User: The target is a PIN domain-containing protein from Geobacillus.

Target sequence: MNYPSKRNKLQIFYNNSIDRYNEFLSALRQHFHIEFLTTDAYIQDLALAQMRLFQLEAYDALHYAIATYHHYDYFATLDGDFVHALYNQDLDLAPITKIVKIA

Starting binder: MELQAIRISIEADDEEEEEEALDLLIDFFEEFLNFLRAAKREFDRESDGDDEDAERFDNLIDFLLRELSVAIRVDYQ

Model: All structures and outcomes here are computed predictions, not laboratory measurements.

User: Binder Glu30 touches target Pro95 and Ile96 and hydrogen-bonds to Ile96 and Thr97. If the starting binder acquires p.Glu30Thr, which way does binding move?

Model: Probably nowhere; predicted binding stays flat, so the starting binder remains the working design. Thr30 only grazes target Thr97, suggesting that the glutamate's hydrogen bonds contribute little.

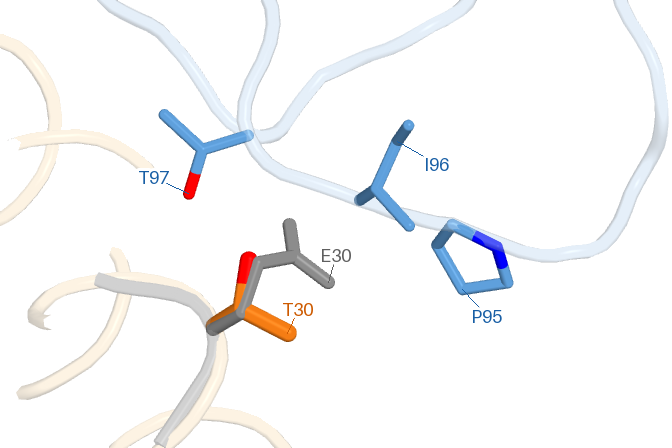
Mutation p.Glu30Thr, old side chain gray and new orange, with target Pro95, Ile96 and Thr97 in blue. Here and below, any dashes link polar atoms that lie close in one sampled model; a bond that most other predictions lack is treated as absent in the text.

User: Arg7, in the binder's first strand, forms a salt bridge with target Glu35 and contacts Leu37 and Tyr72. True or false: p.Arg7Thr costs some binding.

Model: False; predicted binding improves, and the working design takes the mutation. Thr7 loses the salt bridge but keeps the backbone pairing with target Glu35, the Leu37 contact and a hydrogen bond to Tyr72. It adds a hydrogen bond to Glu35's backbone, which may explain the gain, along with threonine's preference for strands.

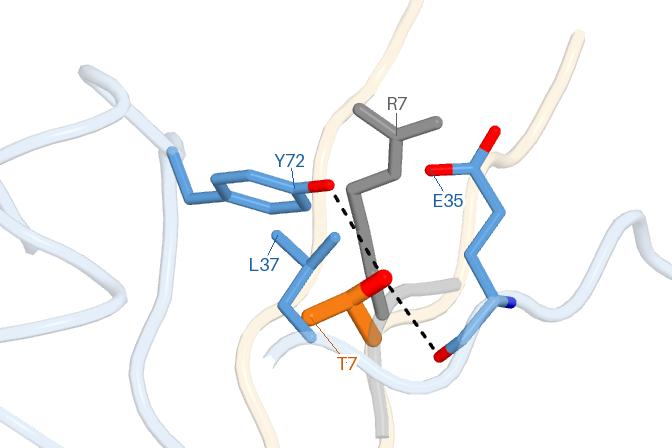
Mutation p.Arg7Thr beside target Glu35, Leu37 and Tyr72.

User: Arg66, in the binder's second helix, rests against target Tyr59. Could p.Arg66Asp cost some grip?

Model: No, the modelled grip stays as before, and Arg66 is kept. Asp66 still meets target Tyr59 but sits near the like charge of Glu57, a repulsion that seems to matter little.

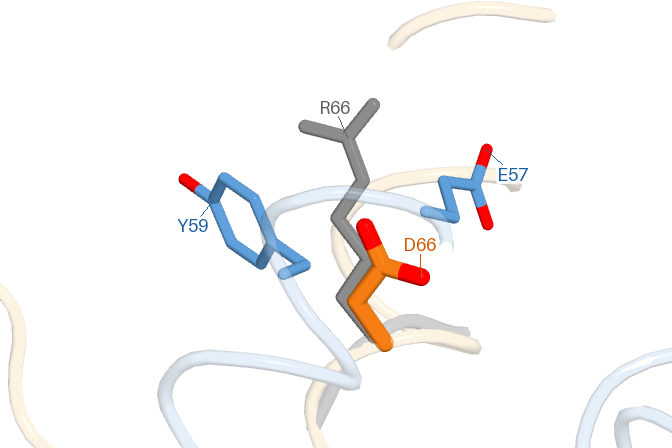
Mutation p.Arg66Asp with target Glu57 and Tyr59.

User: Binder Leu22 and Ile72 touch target Tyr74, binder Phe57 meets target Phe13 and Tyr14, and binder Ser69 hydrogen-bonds to target Asp60. Where would p.Leu22Gly/p.Phe57Val/p.Ser69Ala/p.Ile72Phe send binding?

Model: Downward, by prediction, so the set is dropped. Gly22 loses target Tyr74, Val57 loses target Tyr14, and Ala69 lacks the hydroxyl that reaches target Asp60, while Phe72 preserves the strand pairing. Lost contacts or a helix loosened by glycine could be responsible; this trial cannot separate them.

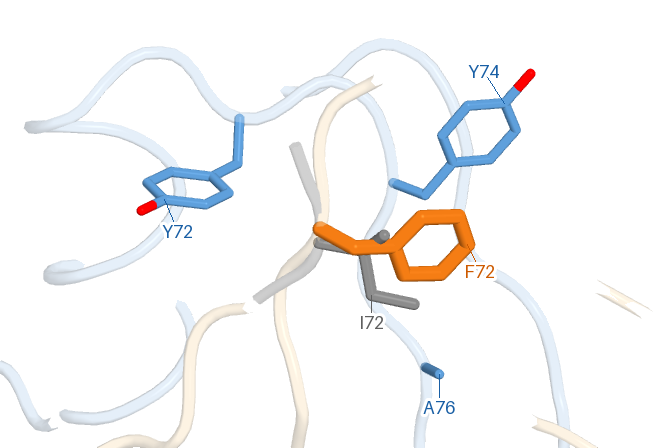
Mutation p.Ile72Phe near target Tyr72, Tyr74 and Ala76.

User: Binder Leu3 touches target Tyr59, Leu62 and His63, and binder Phe28 meets target Phe24, Ala27, Leu28, His31 and Phe32. Binder Phe43 contacts target Lys9, Leu10 and Phe13, and binder Glu67 hydrogen-bonds to target Tyr21. True or false: p.Leu3Val/p.Phe28Leu/p.Phe43Gln/p.Glu67Arg sacrifices binding.

Model: False; the binder is predicted to gain binding, and all four join the working design. Val3, Leu28 and Gln43 retain only target His63, Ala27 and Phe13, respectively, while Arg67 keeps the bond to target Tyr21. Binder Ile8 now reaches target Leu28. Smaller side chains may let the binder settle better, but no single mutation can take the credit.

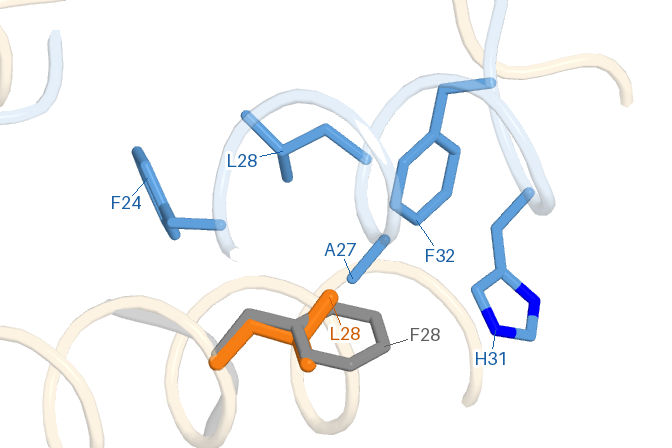
Mutation p.Phe28Leu among target Phe24, Ala27, Leu28, His31 and Phe32.

User: Ala39, in the binder's first helix, brushes target Phe13 and Ser17. Could p.Ala39Ser loosen the grip?

Model: No, the predicted grip holds level, and Ala39 stays. Serine makes the same faint contacts, so its hydroxyl apparently adds nothing useful.

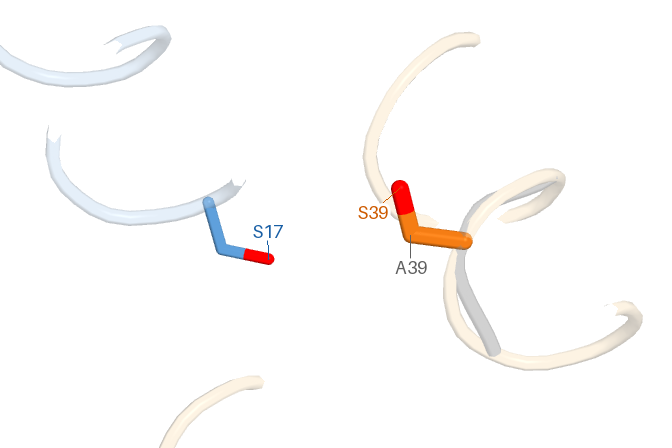
Mutation p.Ala39Ser next to target Ser17.

User: Binder Phe29 touches target Phe24, Leu28 and Ile102, and binder Phe32 meets target Arg20, Tyr21 and Phe24. Binder Gln43 contacts target Phe13, and binder Ala71 meets target Ala67 and Tyr72. Which way would binding go with p.Phe29Trp/p.Phe32Trp/p.Gln43Leu/p.Ala71Asn?

Model: Sharply downward in the prediction, so none is kept. Trp29 trades target Leu28 for Leu78, Leu43 only skims the target, and Trp32 and Asn71 keep the old partners. Two tryptophans may crowd target Phe24, or polar asparagine may suit alanine's spot poorly, but neither cause is isolated.

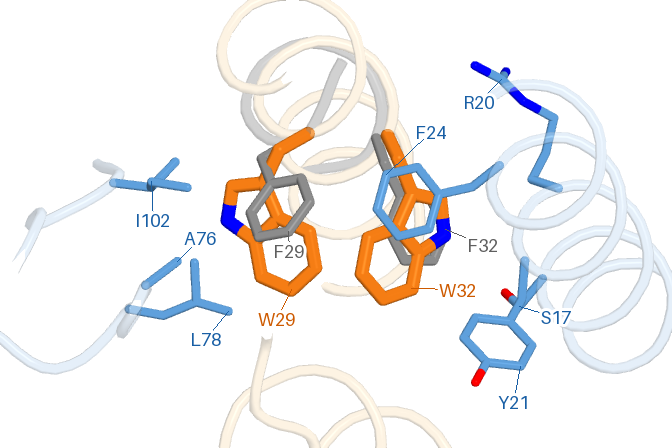
Mutations p.Phe29Trp/p.Phe32Trp with target Arg20, Tyr21, Phe24, Leu78 and Ile102.

User: Glu52, in the binder's second helix, makes no lasting contact with the target. True or false: p.Glu52Lys costs binding.

Model: False; computed binding is retained, and the working design is unchanged. Lys52 also finds no stable partner, which probably explains why reversing the charge matters so little.

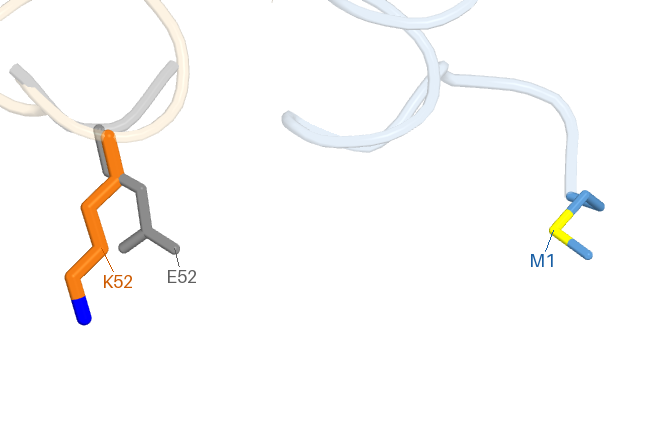
Mutation p.Glu52Lys shown with target Met1.

User: Binder Gln43 leans on target Phe13. Could p.Gln43Tyr weaken the hold?

Model: No, the expected hold is about the same, and Gln43 remains. Tyr43 contacts target Lys9, Leu10 and Phe13, much as the original phenylalanine does. The wider reach of a ring seems to offer no net advantage here.

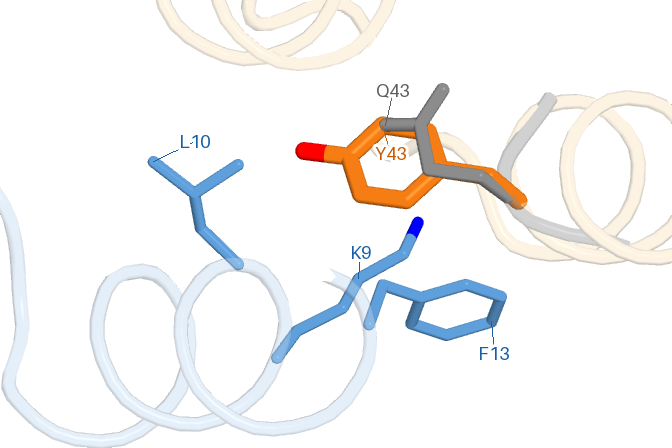
Mutation p.Gln43Tyr beside target Lys9, Leu10 and Phe13.

User: Glu18, in the binder's first helix, lies against target Tyr74 and hydrogen-bonds to it. Suppose the working design acquires p.Glu18Tyr: where does binding move?

Model: Far downward, the prediction says, so Glu18 stays. Tyr18 loses the hydrogen bond and scarcely reaches target Tyr74, and binder Leu22 loses that partner too. A flexible carboxylate, a good hydrogen-bond acceptor, probably suits this spot better than a bulky ring.

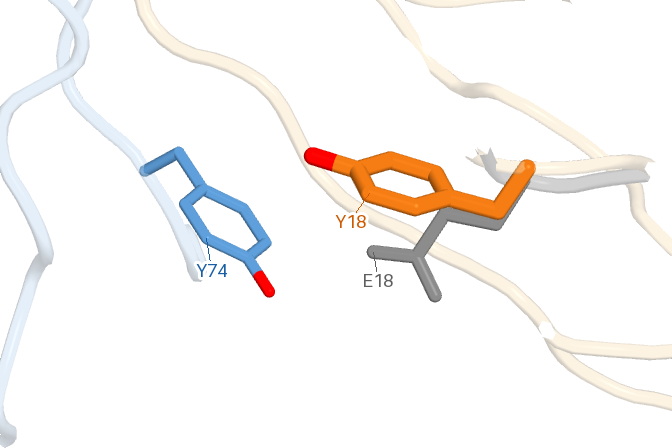
Mutation p.Glu18Tyr near target Tyr74.

User: Binder Glu18 and Arg67 hydrogen-bond to target Tyr74 and Tyr21, respectively. Binder Leu24 touches target His31 and Phe32, and binder Glu46 forms a salt bridge with target Lys9. True or false: p.Glu18Trp/p.Leu24Ile/p.Glu46Ile/p.Arg67Trp gives up binding.

Model: True, the predicted loss is large, and the set is discarded. Both tryptophans touch their tyrosines without hydrogen bonds, Ile24 keeps the same partners, and Ile46 replaces the salt bridge with packing along target Lys6, Lys9, Leu10 and Phe13. The previous trial makes the loss of binder Glu18 a suspect, though the other mutations may contribute.

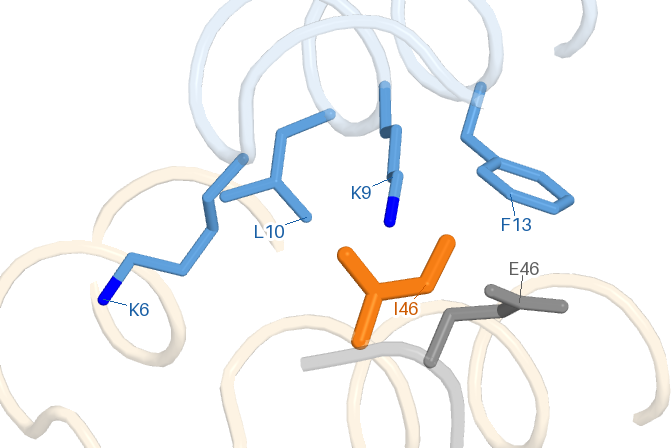
Mutation p.Glu46Ile with target Lys6, Lys9, Leu10 and Phe13.

User: Leu25, in the binder's first helix, sits against target Phe32. Could p.Leu25Trp cost some grip?

Model: Yes, the modelled grip loosens, so Leu25 is kept. Trp25 reaches target Ala76 as well as Phe32, but binder Leu68 parts from target Leu78. The large ring may disturb the neighbouring hydrophobic packing.

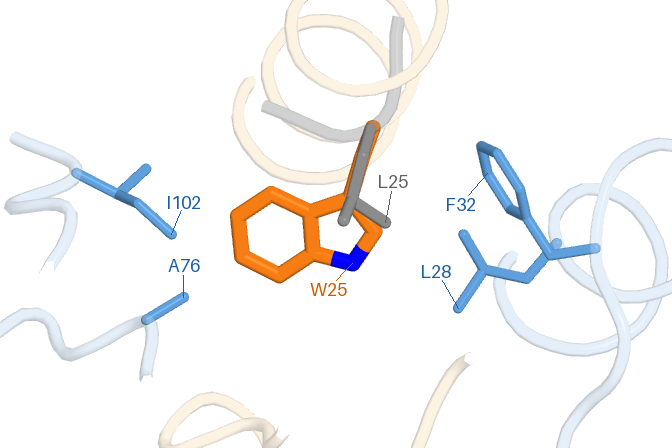
Mutation p.Leu25Trp among target Leu28, Phe32, Ala76 and Ile102.

User: Further along that helix, binder Glu42 touches target Phe13. In which direction would p.Glu42Asp move binding?

Model: Probably neither; the prediction is flat, and Glu42 stays. Asp42 keeps both the charge and the contact with target Phe13, so the shorter side chain appears sufficient.

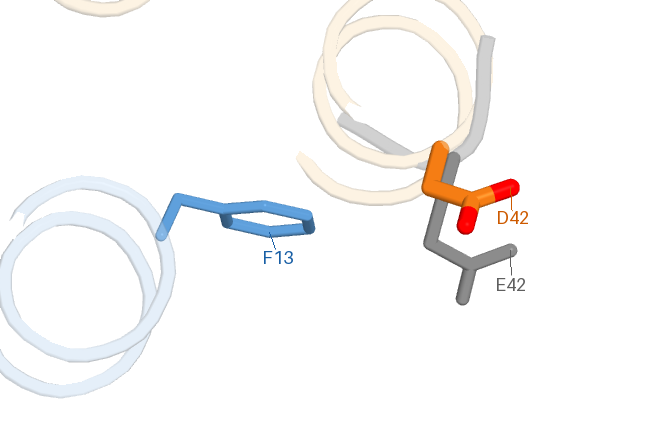
Mutation p.Glu42Asp next to target Phe13.

User: Binder Phe29 nestles against target Phe24, Leu28 and Ile102. True or false: p.Phe29Ile costs binding.

Model: False; predicted binding is preserved, though without a gain the working design keeps Phe29. Ile29 still touches target Phe24 and Ile102, suggesting that a moderately sized hydrophobic side chain serves without being aromatic.

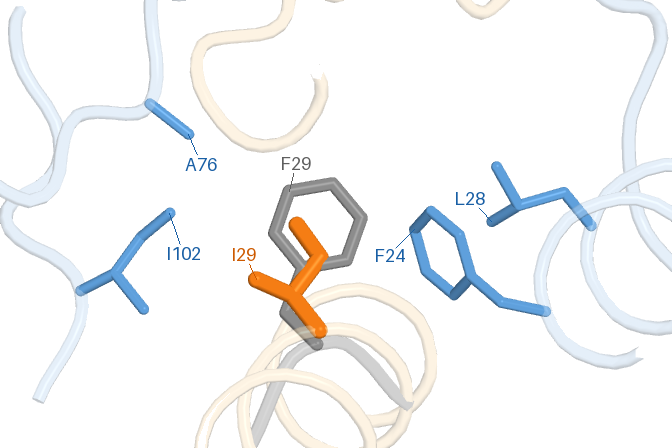
Mutation p.Phe29Ile with target Phe24, Leu28, Ala76 and Ile102.

User: Ala5, in the binder's first strand, pairs with the backbone of target Leu37 and touches His63 and Ile66. Could p.Ala5Trp slacken the grip?

Model: Yes, the computed grip weakens, and Ala5 remains. Trp5 keeps those contacts and adds target Thr38, Thr39, Tyr59 and Leu62, while binder Val3 loses target His63. The contacts alone do not explain the decline; fitting so large a ring may strain the interface.

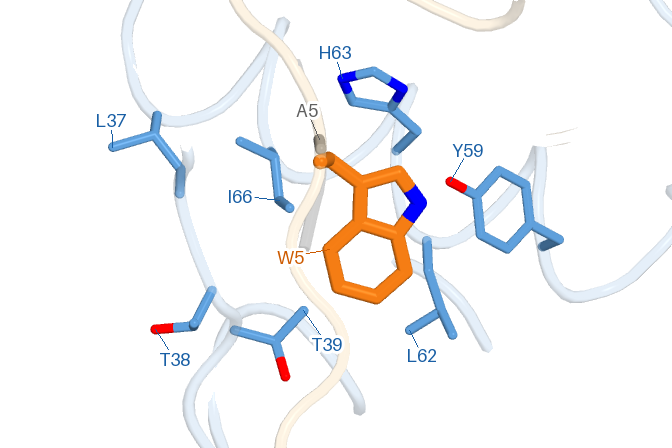
Mutation p.Ala5Trp amid target Leu37, Tyr59, Leu62, His63 and Ile66.

User: Binder Glu18 touches and hydrogen-bonds to target Tyr74. If the working design acquires p.Glu18His, which way does binding go?

Model: Most likely downward, according to the prediction, so Glu18 is kept. His18 preserves both the contact and the hydrogen bond, while binder Arg56 and Arg67 lose their hydrogen bonds to target Tyr14 and Tyr21. A bond to target Tyr74 alone seems insufficient; glutamate's charge or flexibility may matter too.

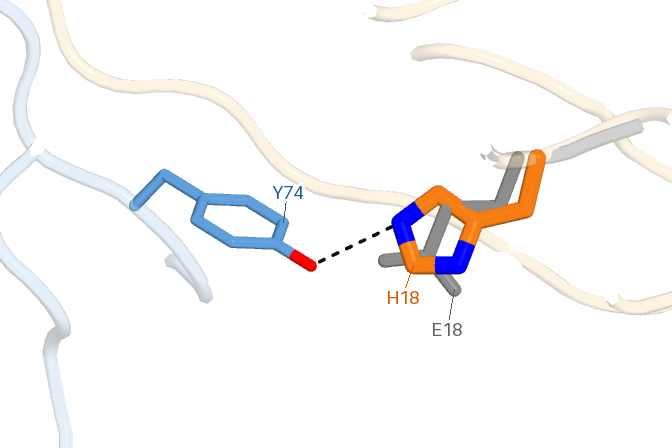
Mutation p.Glu18His beside target Tyr74.

User: Binder Ala5 touches target His63 and Ile66, and binder Ile26 grazes target Val100 and Ile102. Binder Phe35 meets target Asn16, Ser17 and Arg20, and binder Arg73 meets target Tyr72. True or false: p.Ala5Lys/p.Ile26Ala/p.Phe35Tyr/p.Arg73Glu costs binding.

Model: True, modelled binding falls, so the working design stands. Lys5 hydrogen-bonds to target His63 and reaches Phe75, while binder Ser69 loses target Asp60 and Phe75. Ala26 has no stable contact, and Tyr35 and Glu73 keep the old partners. Crowding at binder position 5 would fit the tryptophan result, but this trial does not isolate it.

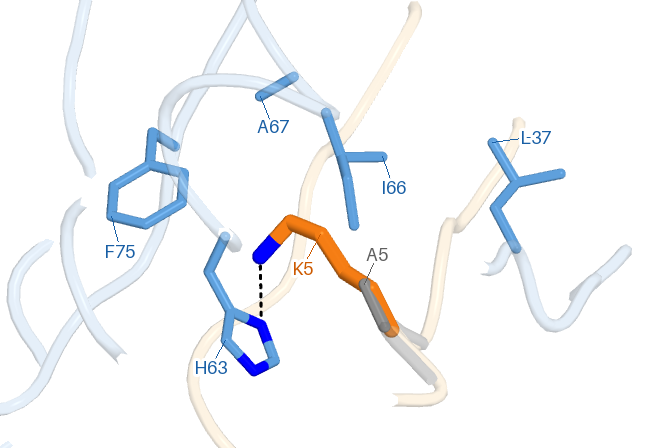
Mutation p.Ala5Lys among target Leu37, His63, Ile66, Ala67 and Phe75.

User: Which design comes out best overall?

Model: The best predicted binder carries p.Leu3Val/p.Arg7Thr/p.Phe28Leu/p.Phe43Gln/p.Glu67Arg.

Final binder: MEVQAITISIEADDEEEEEEALDLLIDLFEEFLNFLRAAKREQDRESDGDDEDAERFDNLIDFLLRRLSVAIRVDYQ

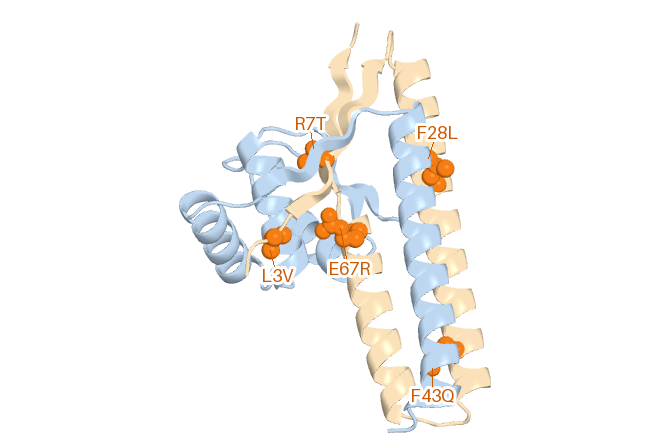
The whole final complex, target pale blue and binder pale orange, with side chains that differ from the start as orange spheres.

User: What does this target want from a binder?

Model: The predictions favor two binder strands pairing with the target's backbone, one along target His33 to Leu37 and the other along Asp73 to Ala76. In the first, they prefer small alanine at position 5 and threonine over arginine at 7. In the first helix, they favor Glu18 facing target Tyr74, and hydrophobic side chains of moderate size: leucine at 25 against target Phe32, and phenylalanine or isoleucine at 29 against target Phe24 and Ile102.

Binder Val3, Leu28, Gln43 and Arg67 are favored only as a group, and the case for keeping binder Leu22, Phe32, Phe57, Ser69 and Ala71 also rests on combined mutations. Binder positions 30, 39, 42, 43, 52 and 66 tolerate the single mutations tried. The predictions argue against rings at binder position 18 and tryptophan at 5 or 25, where touching more of the target accompanies weaker modelled binding.